# Substitutions in a nanobody designed against Vibrio DsrH

The starting design is a 121-residue nanobody modelled against strands, loops and helices of the DsrH protein from Vibrio. All structures and binding effects described here are computed predictions, not experimental measurements.

Target sequence: MLHIVKHLEKLPLLSAYLLDGDVVLLTENAVYAAAVHSPYQASINDQNLWLVLYEDLHARGWLEKCDPRISVVTMSDFVDLTVTHDKSITW

Starting design: QVQLVESGGGVVQPGRSLRLSCAASGFTYRFAVEGWYRQAPGKQRELVASIFVSGGYANYADSVKGRFTISRDNSKNTMYLQMNSLKPEDTAVYYCAKKALGPGGELYDYWGQGTQVTVSS

Predicted starting complex, target first:
């Protein structure tokens, strides 16, 4: 399942719904959770694929502060992810 | 099936450089994160650098930023880690890894065998 996260305060709740193999895409203000010193660092795990949208990071000047466990993807990648997944949840 | 083979490890003096390679063979996934991990004796394995295959954006652990560079050669399906200004604390077994998304949404983890990097006088 694809989880699209717009609100970073939803990450603790999202953690209760994550299944192994789910994909998490951080967007909008949720991109701040990608920072190495983020208070949400404990929510990030190896059982899931963690992604963050380039356009939202760039707009906020945050590109070089990302945790290496979280991969930066483009809007084109985002479109392709939605095609790959039958279902998504927005947070 | 995917196989990952690392090379380029060795013993070097502090301040020197090494370049690690990770050659991938087998099935190619459309979406994947490739990365380098390291594990020092008595410590947990840690992610050093990662790169998303289609987008090419790289991320680094704070301990290696500015010294290490991850890159890919798509024509050879090979990932590299250029390690400059090596320090004794960089001593570890280095593993390449690939986290790939299958067509049904499954995640697959692939690991190489590891290559030893030793930085000492």
């Amino acid at each position: 399942m694809l989880h699209i996260v717009k609100h970073l305060e939803k990450l603790p709740l999202l953690s209760a719904y994550l299944l192994d193999g789910d994909v998490v895409l951080l967007t909008e203000n949720a991109v701040y959770a990608a920072a190495v010193h983020s208070p949400y660092q404990a929510s990030i795990n190896d059982q899931n694929l963690w992604l963050v949208l380039y356009e939202d990071l760039h707009a906020r000047g945050w590109l070089e502060k990302c945790d290496p466990r979280i991969s930066v993807v483009t809007m084109s990648d985002f479109v392709d992810l939605t095609v790959t997944h039958d279902k998504s949840i927005t947070w | 099936q995917v196989q990952l083979v690392e090379s380029g490890g060795g013993v070097v003096q502090p301040g020197r450089s090494l370049r690690l390679s990770c050659a991938a063979s087998g099935f190619t996934y459309r979406f994947a994160v490739e990365g380098w991990y390291r594990q020092a004796p008595g410590k947990q394995r840690e992610l050093v650098a990662s790169i998303f295959v289609s987008g090419g954006y790289a991320n680094y652990a704070d301990s290696v930023k500015g010294r290490f560079t991850i890159s890919r050669d798509n024509s050879k399906n090979t990932m590299y880690l250029q390690m400059n200004s090596l320090k004794p604390e960089d001593t570890a077994v280095y593993y390449c890894a690939k986290k790939a998304l299958g067509p049904g949404g499954e995640l697959y983890d692939y690991w190489g065998q590891g290559t030893q990097v030793t930085v000492s006088s």

Numbering is sequential along each chain rather than by an antibody scheme. In CDR1, Arg30 forms a salt bridge with target Asp80, beside Phe31. CDR2 lays Phe52 and Tyr57 against the target strand Ser71 to Val73, while Ser50, Ser54 and Asn59 supply hydrogen bonds. In CDR3, Lys99, Leu101 and Leu107 cover the area around target Val23 and Leu49. Each variant is made from, and compared with, the best design so far, called the parent sequence.

Variant 1. Predicted affinity after L107A is reduced. In the parent, Leu107 rests against target Gly21, Asn48 and Leu49. Alanine is probably too short to cover this patch, although the variant has no reliable pose to confirm it.

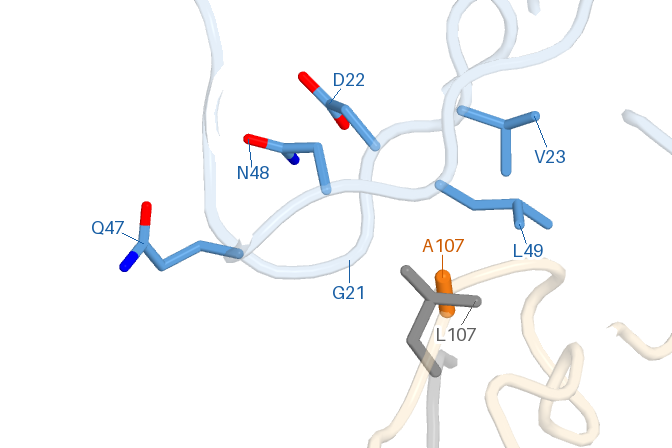
L107A, with the old side chain gray, the new one orange, and target residues including Gly21, Asn48 and Leu49 blue. The close-ups each come from a single predicted structure, whose polar contacts are dashed; the text goes by what most predictions agree on, which may be fewer bonds.

Variant 2. Introduced together, S50G and Y57L loosen predicted binding. They remove the hydroxyl that bonds to the backbone of target Pro68 and the ring that meets target Tyr54 and Val72. Either CDR2 loss could matter, and the new placement is uncertain.

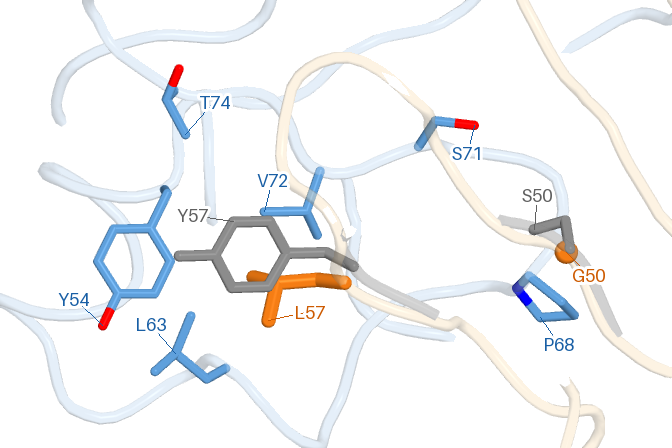
S50G and Y57L overlaid on the parent's pose, near target Tyr54, Pro68 and Val72.

Variant 3. For R30L with G105A, computed binding is lower. Leucine cannot keep the salt bridge to target Asp80, and alanine adds a methyl group where CDR3 grazes target Gly21 and His85. No dependable pose emerges, and the two effects are not separated.

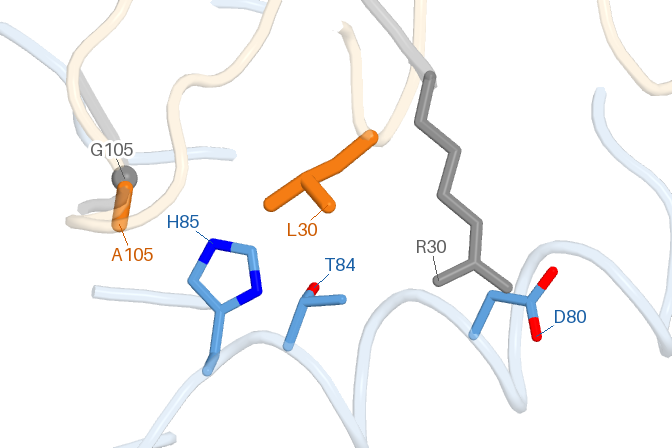
R30L and G105A with target Asp80, Thr84 and His85.

Variant 4. The R30S and L101V variant is predicted to bind about as well as the parent sequence, which is retained. Ser30 loses the bridge to target Asp80, and Val101 only brushes the patch around target Val23 and His85 where leucine packed. Neither original interaction appears essential.

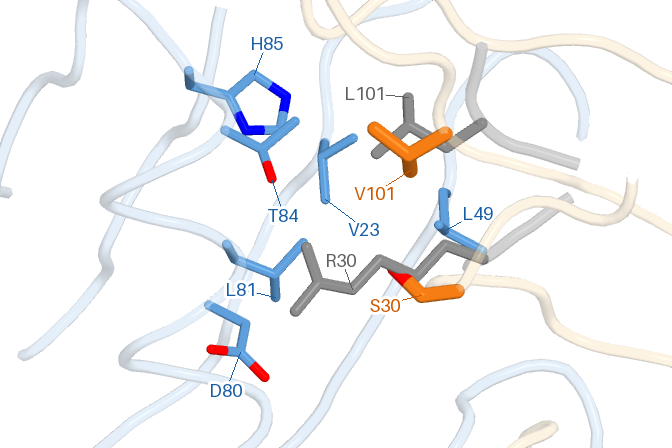
R30S and L101V with target Val23, Asp80 and His85.

Variant 5. The modelled effect of K99Y with L107Y is a large reduction in binding. Lys99 bonds to the backbone of target Asp46 and, like Leu107, leans on target Leu49. Two bulky rings may fit poorly here, but their contacts cannot be assigned.

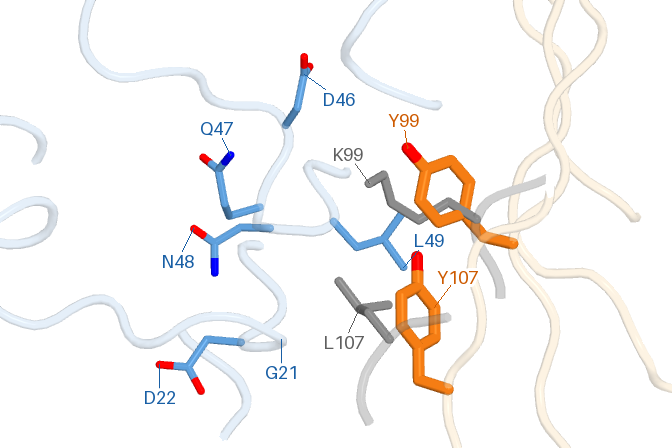
K99Y and L107Y overlaid on the parent's pose, near target Gly21, Asp46 and Leu49.

Variant 6. F31Y with F52L registers a drop in predicted affinity. Phe31 lies against target Asp80 and Leu81, and Phe52 against target Leu51, Ser71, Val73 and Asp77. The added hydroxyl or the lost ring could disturb this packing; the variant's pose is unresolved.

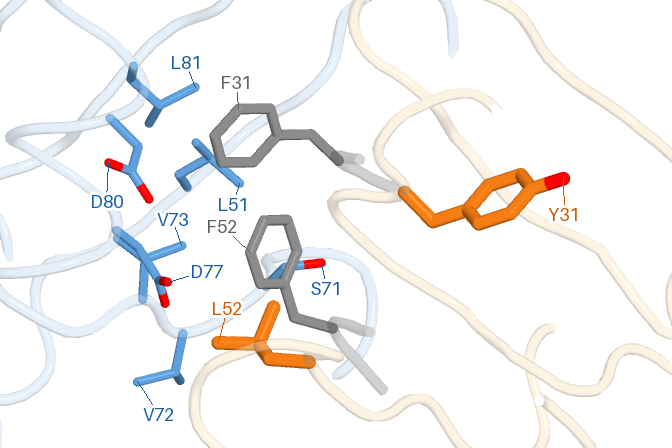
F31Y and F52L with target Leu51, Val73, Asp80 and Leu81.

Variant 7. Predicted affinity after R30L with F52L is essentially unchanged, and the parent stays. Neither leucine makes a persistent contact, Phe31 leaves target Asp80, and Leu101 leaves target Val23. The contacts do not explain this tolerance, but it cautions against blaming either leucine alone in variants 3 and 6.

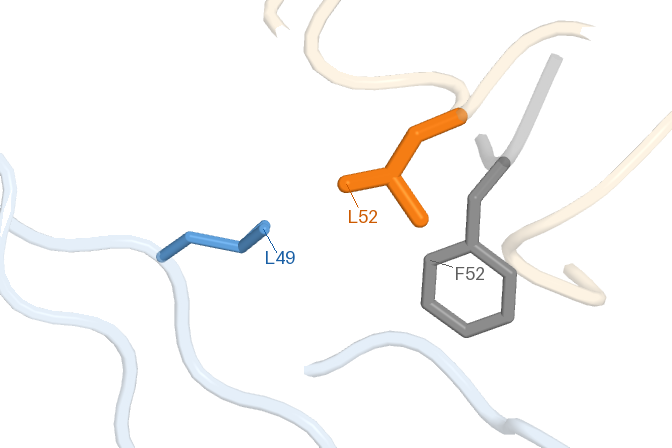
F52L near target Leu49, with the parent overlaid on the variant's pose.

Variant 8. Built into the parent sequence, Y57F and K99F greatly loosen predicted binding, leaving no trustworthy pose. Position 57 keeps a ring, whereas position 99 loses the amine suited to the backbone of target Asp46. The lysine is also replaced in variant 5, making it a plausible but unproven cause.

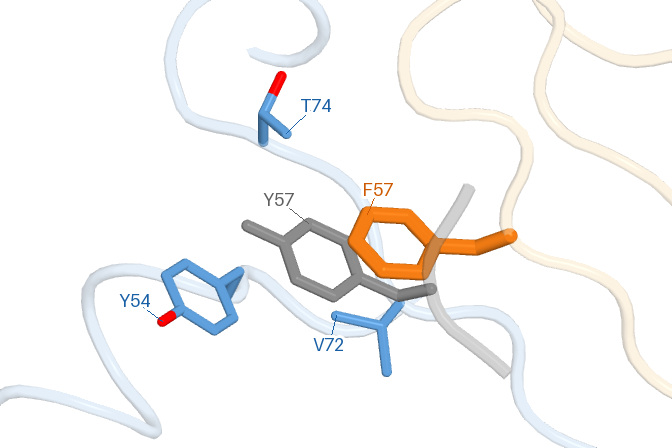
Y57F with target Tyr54, Val72 and Thr74.

Variant 9. For Y57W with L101Y, modelled binding is lower. Both enlarge packing side chains, one facing target Tyr54 and Val72, the other target Val23 and His85. Crowding is possible at either site, though the variant cannot be placed reliably.

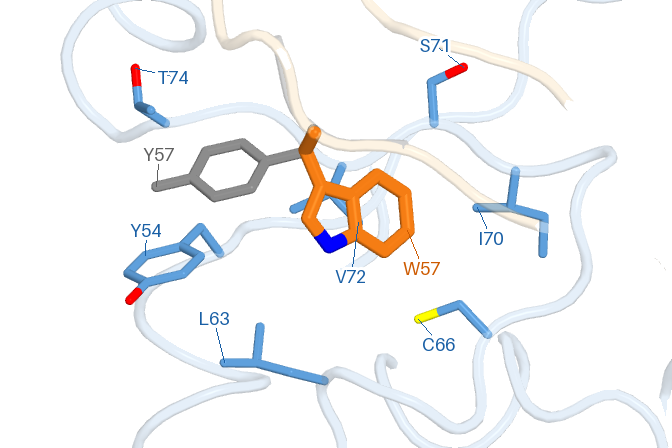
Y57W overlaid on the parent's pose, near target Tyr54, Leu63 and Val72.

Variant 10. The S54R and K99M variant is a weaker predicted binder. Long arginine replaces the serine bonded to target Asp77, and methionine cannot reproduce lysine's bond to the backbone of target Asp46. With the pose uncertain, either polar contact could account for the decline.

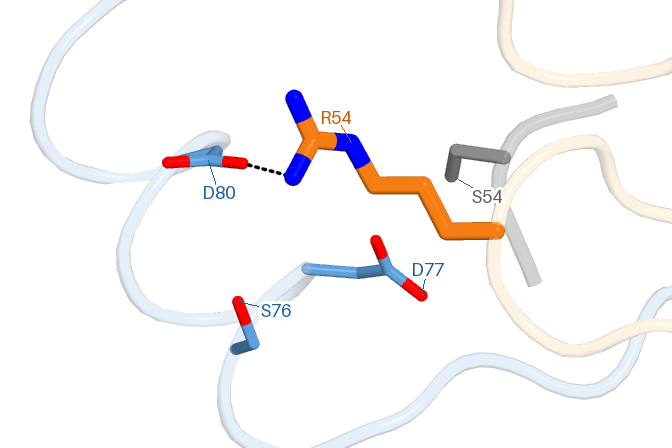
S54R with target Ser76, Asp77 and Asp80.

Variant 11. The computed effect of G55N is a large improvement in binding, and this variant becomes the parent sequence. Gly55 scarcely reaches target Asp77, whereas Asn55 hydrogen-bonds to both that residue and the backbone of target Val72. Linking helix and strand through one short amide apparently outweighs the packing lost by Val33, Phe52 and Leu101 against target Leu49, Leu51 and Val23, respectively.

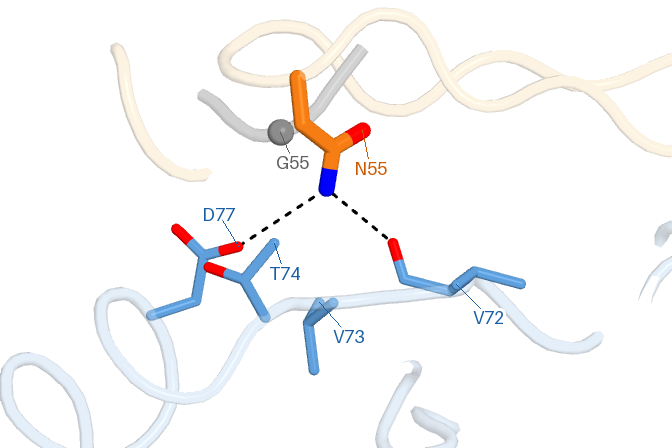
G55N with target Val72, Val73, Thr74 and Asp77.

Variant 12. N55M with L107S registers a steep fall in predicted affinity. Methionine lacks the amide that bonds to target Val72 and Asp77, and serine offers little surface to target Leu49. No clear pose results, but variants 1 and 11 suggest that both changes are costly.

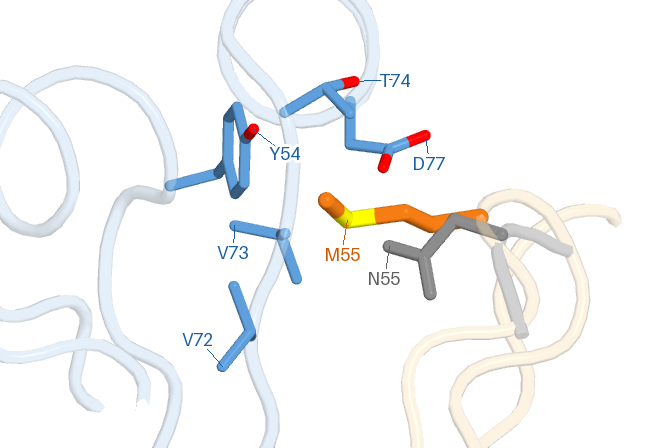
N55M with target Val72, Thr74 and Asp77.

Variant 13. Predicted affinity after F52W is sharply reduced. Tryptophan keeps phenylalanine's contacts with target Ser71 and Val73, adds target Leu49, Leu51 and Asp77, and hydrogen-bonds to the aspartate. However, Phe31 touches those same added residues in the parent, and now loses target Leu81. The two rings may compete for space.

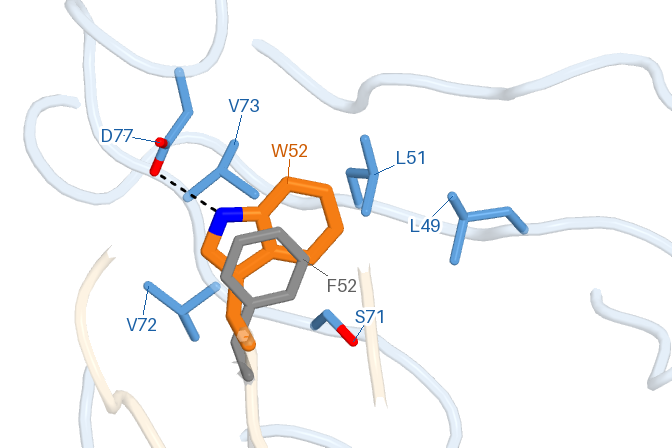
F52W with target Leu49, Leu51, Val73 and Asp77.

Variant 14. Introduced together, F31L and F52W tighten predicted binding, and both are carried forward. Trp52 makes the same contacts as in variant 13. Leu31 sits against target Asp77 and Asp80, vacating target Leu49, Leu51 and Leu81, while Leu101 regains target Val23. Only F31L distinguishes the two variants, suggesting that a smaller neighbour makes room for tryptophan.

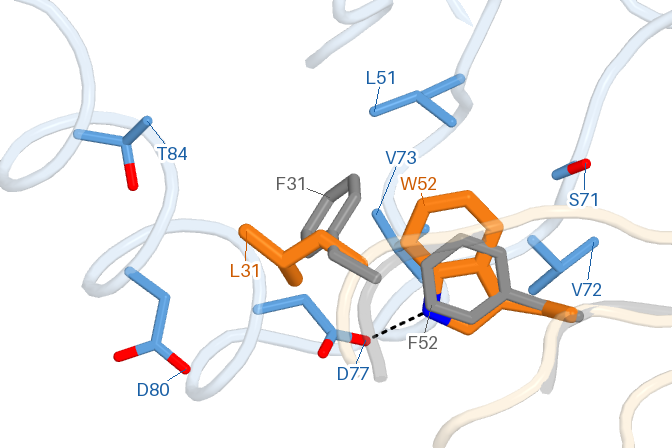
F31L and F52W with target Leu51, Val73, Asp77 and Asp80.

Variant 15. For G105K, computed binding is much lower. Gly105 skims target Thr84 and His85, and lysine finds no lasting partner. So little contact is lost that the cause may lie in CDR3 itself, which could need glycine's small size or flexibility.

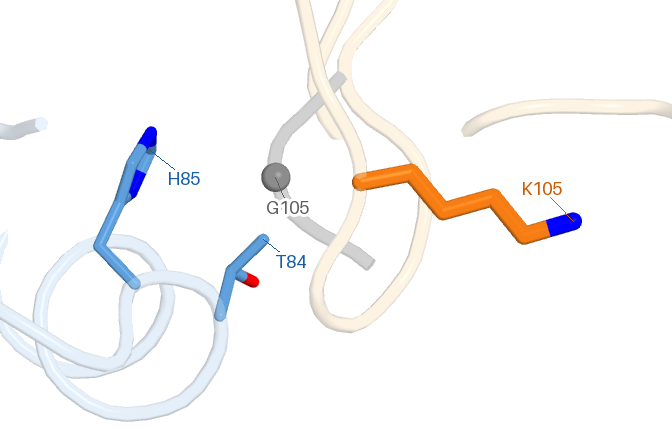
G105K with target Thr84 and His85.

Variant 16. The W52F and Y57F variant is a stronger predicted binder and becomes the parent sequence. Phe52 keeps target Leu51, Ser71 and Val73 but releases target Leu49 and Asp77, and Asn55 regains its bond to that aspartate. Phe57 gives up a hydrogen bond to the backbone of target Leu63, holds target Tyr54 and Val72, and adds target Thr74. Either substitution could underlie the gain.

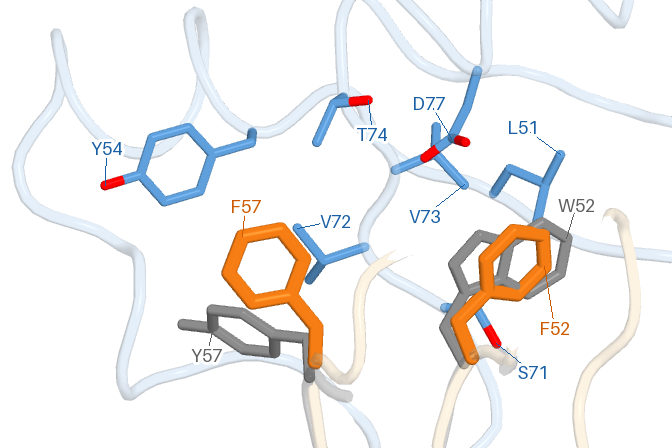
W52F and Y57F with target Leu51, Tyr54, Val72, Thr74 and Asp77.

Variant 17. The modelled effect of S54Y is a large loss of binding. The binder's Ser54 hydrogen-bonds to target Asp77, whereas tyrosine makes no stable contact, probably because its hydroxyl sits too far out. Phe57 also loses target Thr74, although Val33 gains target Ser71.

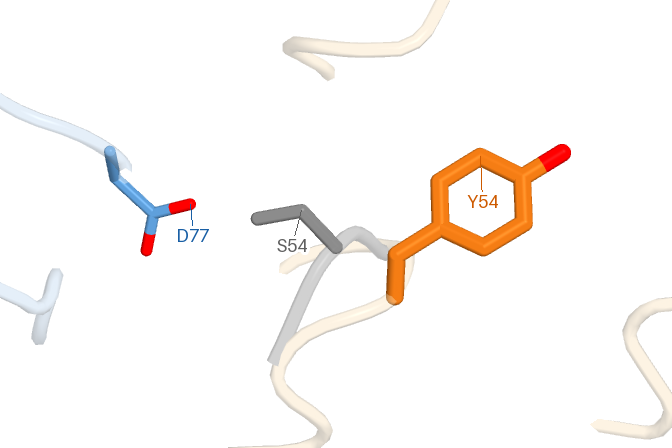
S54Y with target Asp77.

Variant 18. G105R with L107D registers a large drop in predicted affinity. Arg105 has no consistent partner, and Asp107 retains target Gly21 but loses target Asn48 and Leu49. Other contacts shift, and Ser50 loses its bond to target Pro68. A carboxylate probably suits the leucine's site poorly, but replacing Gly105 may be sufficient, as in variant 15.

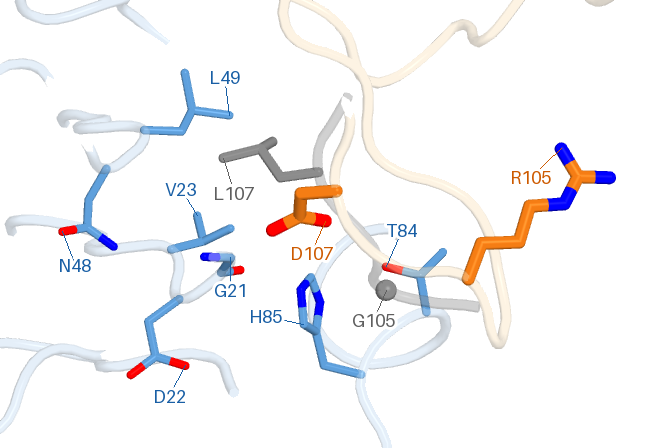
G105R and L107D with target Gly21, Asn48, Leu49 and His85.

Variant 19. Predicted affinity after F57Y with P103Q is about the same, so the parent sequence is kept. Tyr57 holds target Tyr54 and Val72 but not target Thr74, and position 103 in CDR3 only grazes target Thr84 with either side chain. The hydroxyl at 57 seems to matter little, unless the two substitutions offset each other.

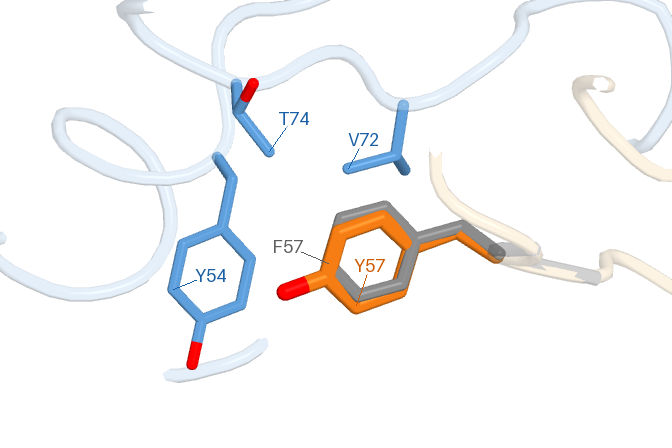
F57Y with target Tyr54, Val72 and Thr74.

The best design overall is variant 16, which differs from the start by F31L, G55N and Y57F. It is predicted to bind far better than the start, and its interface is modelled with confidence.

Final design: QVQLVESGGGVVQPGRSLRLSCAASGFTYRLAVEGWYRQAPGKQRELVASIFVSNGFANYADSVKGRFTISRDNSKNTMYLQMNSLKPEDTAVYYCAKKALGPGGELYDYWGQGTQVTVSS

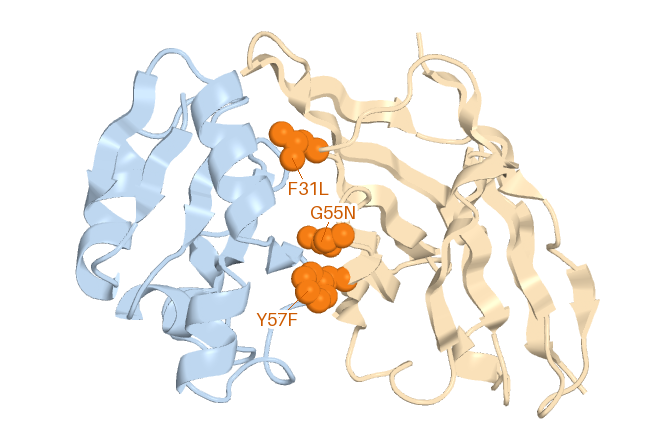
The final complex, with the target pale blue, the binder pale orange, and the F31L, G55N and Y57F side chains as orange spheres.

Against this target, the predictions favor short polar side chains in CDR2: Ser54 and Asn55 both bond to target Asp77, and Asn55 also reaches the backbone of target Val72. Around them, they favor phenylalanine at 52 and phenylalanine or tyrosine at 57 on the target strand. Positions 31 and 52 are best chosen together, since tryptophan at 52 fares well beside leucine and poorly beside phenylalanine. Leu47, Ser50 and Asn59 hold the loop around target Pro68, though none is tested alone, while the Arg30 salt bridge appears dispensable.

In CDR3, the predictions favor glycine at 105, leucine at 107 against target Leu49 and, on the evidence of paired substitutions only, lysine at 99 for the backbone of target Asp46. They disfavor bulky residues at 54, long charged residues at 105, aromatic rings at 99, and small or polar residues at 107.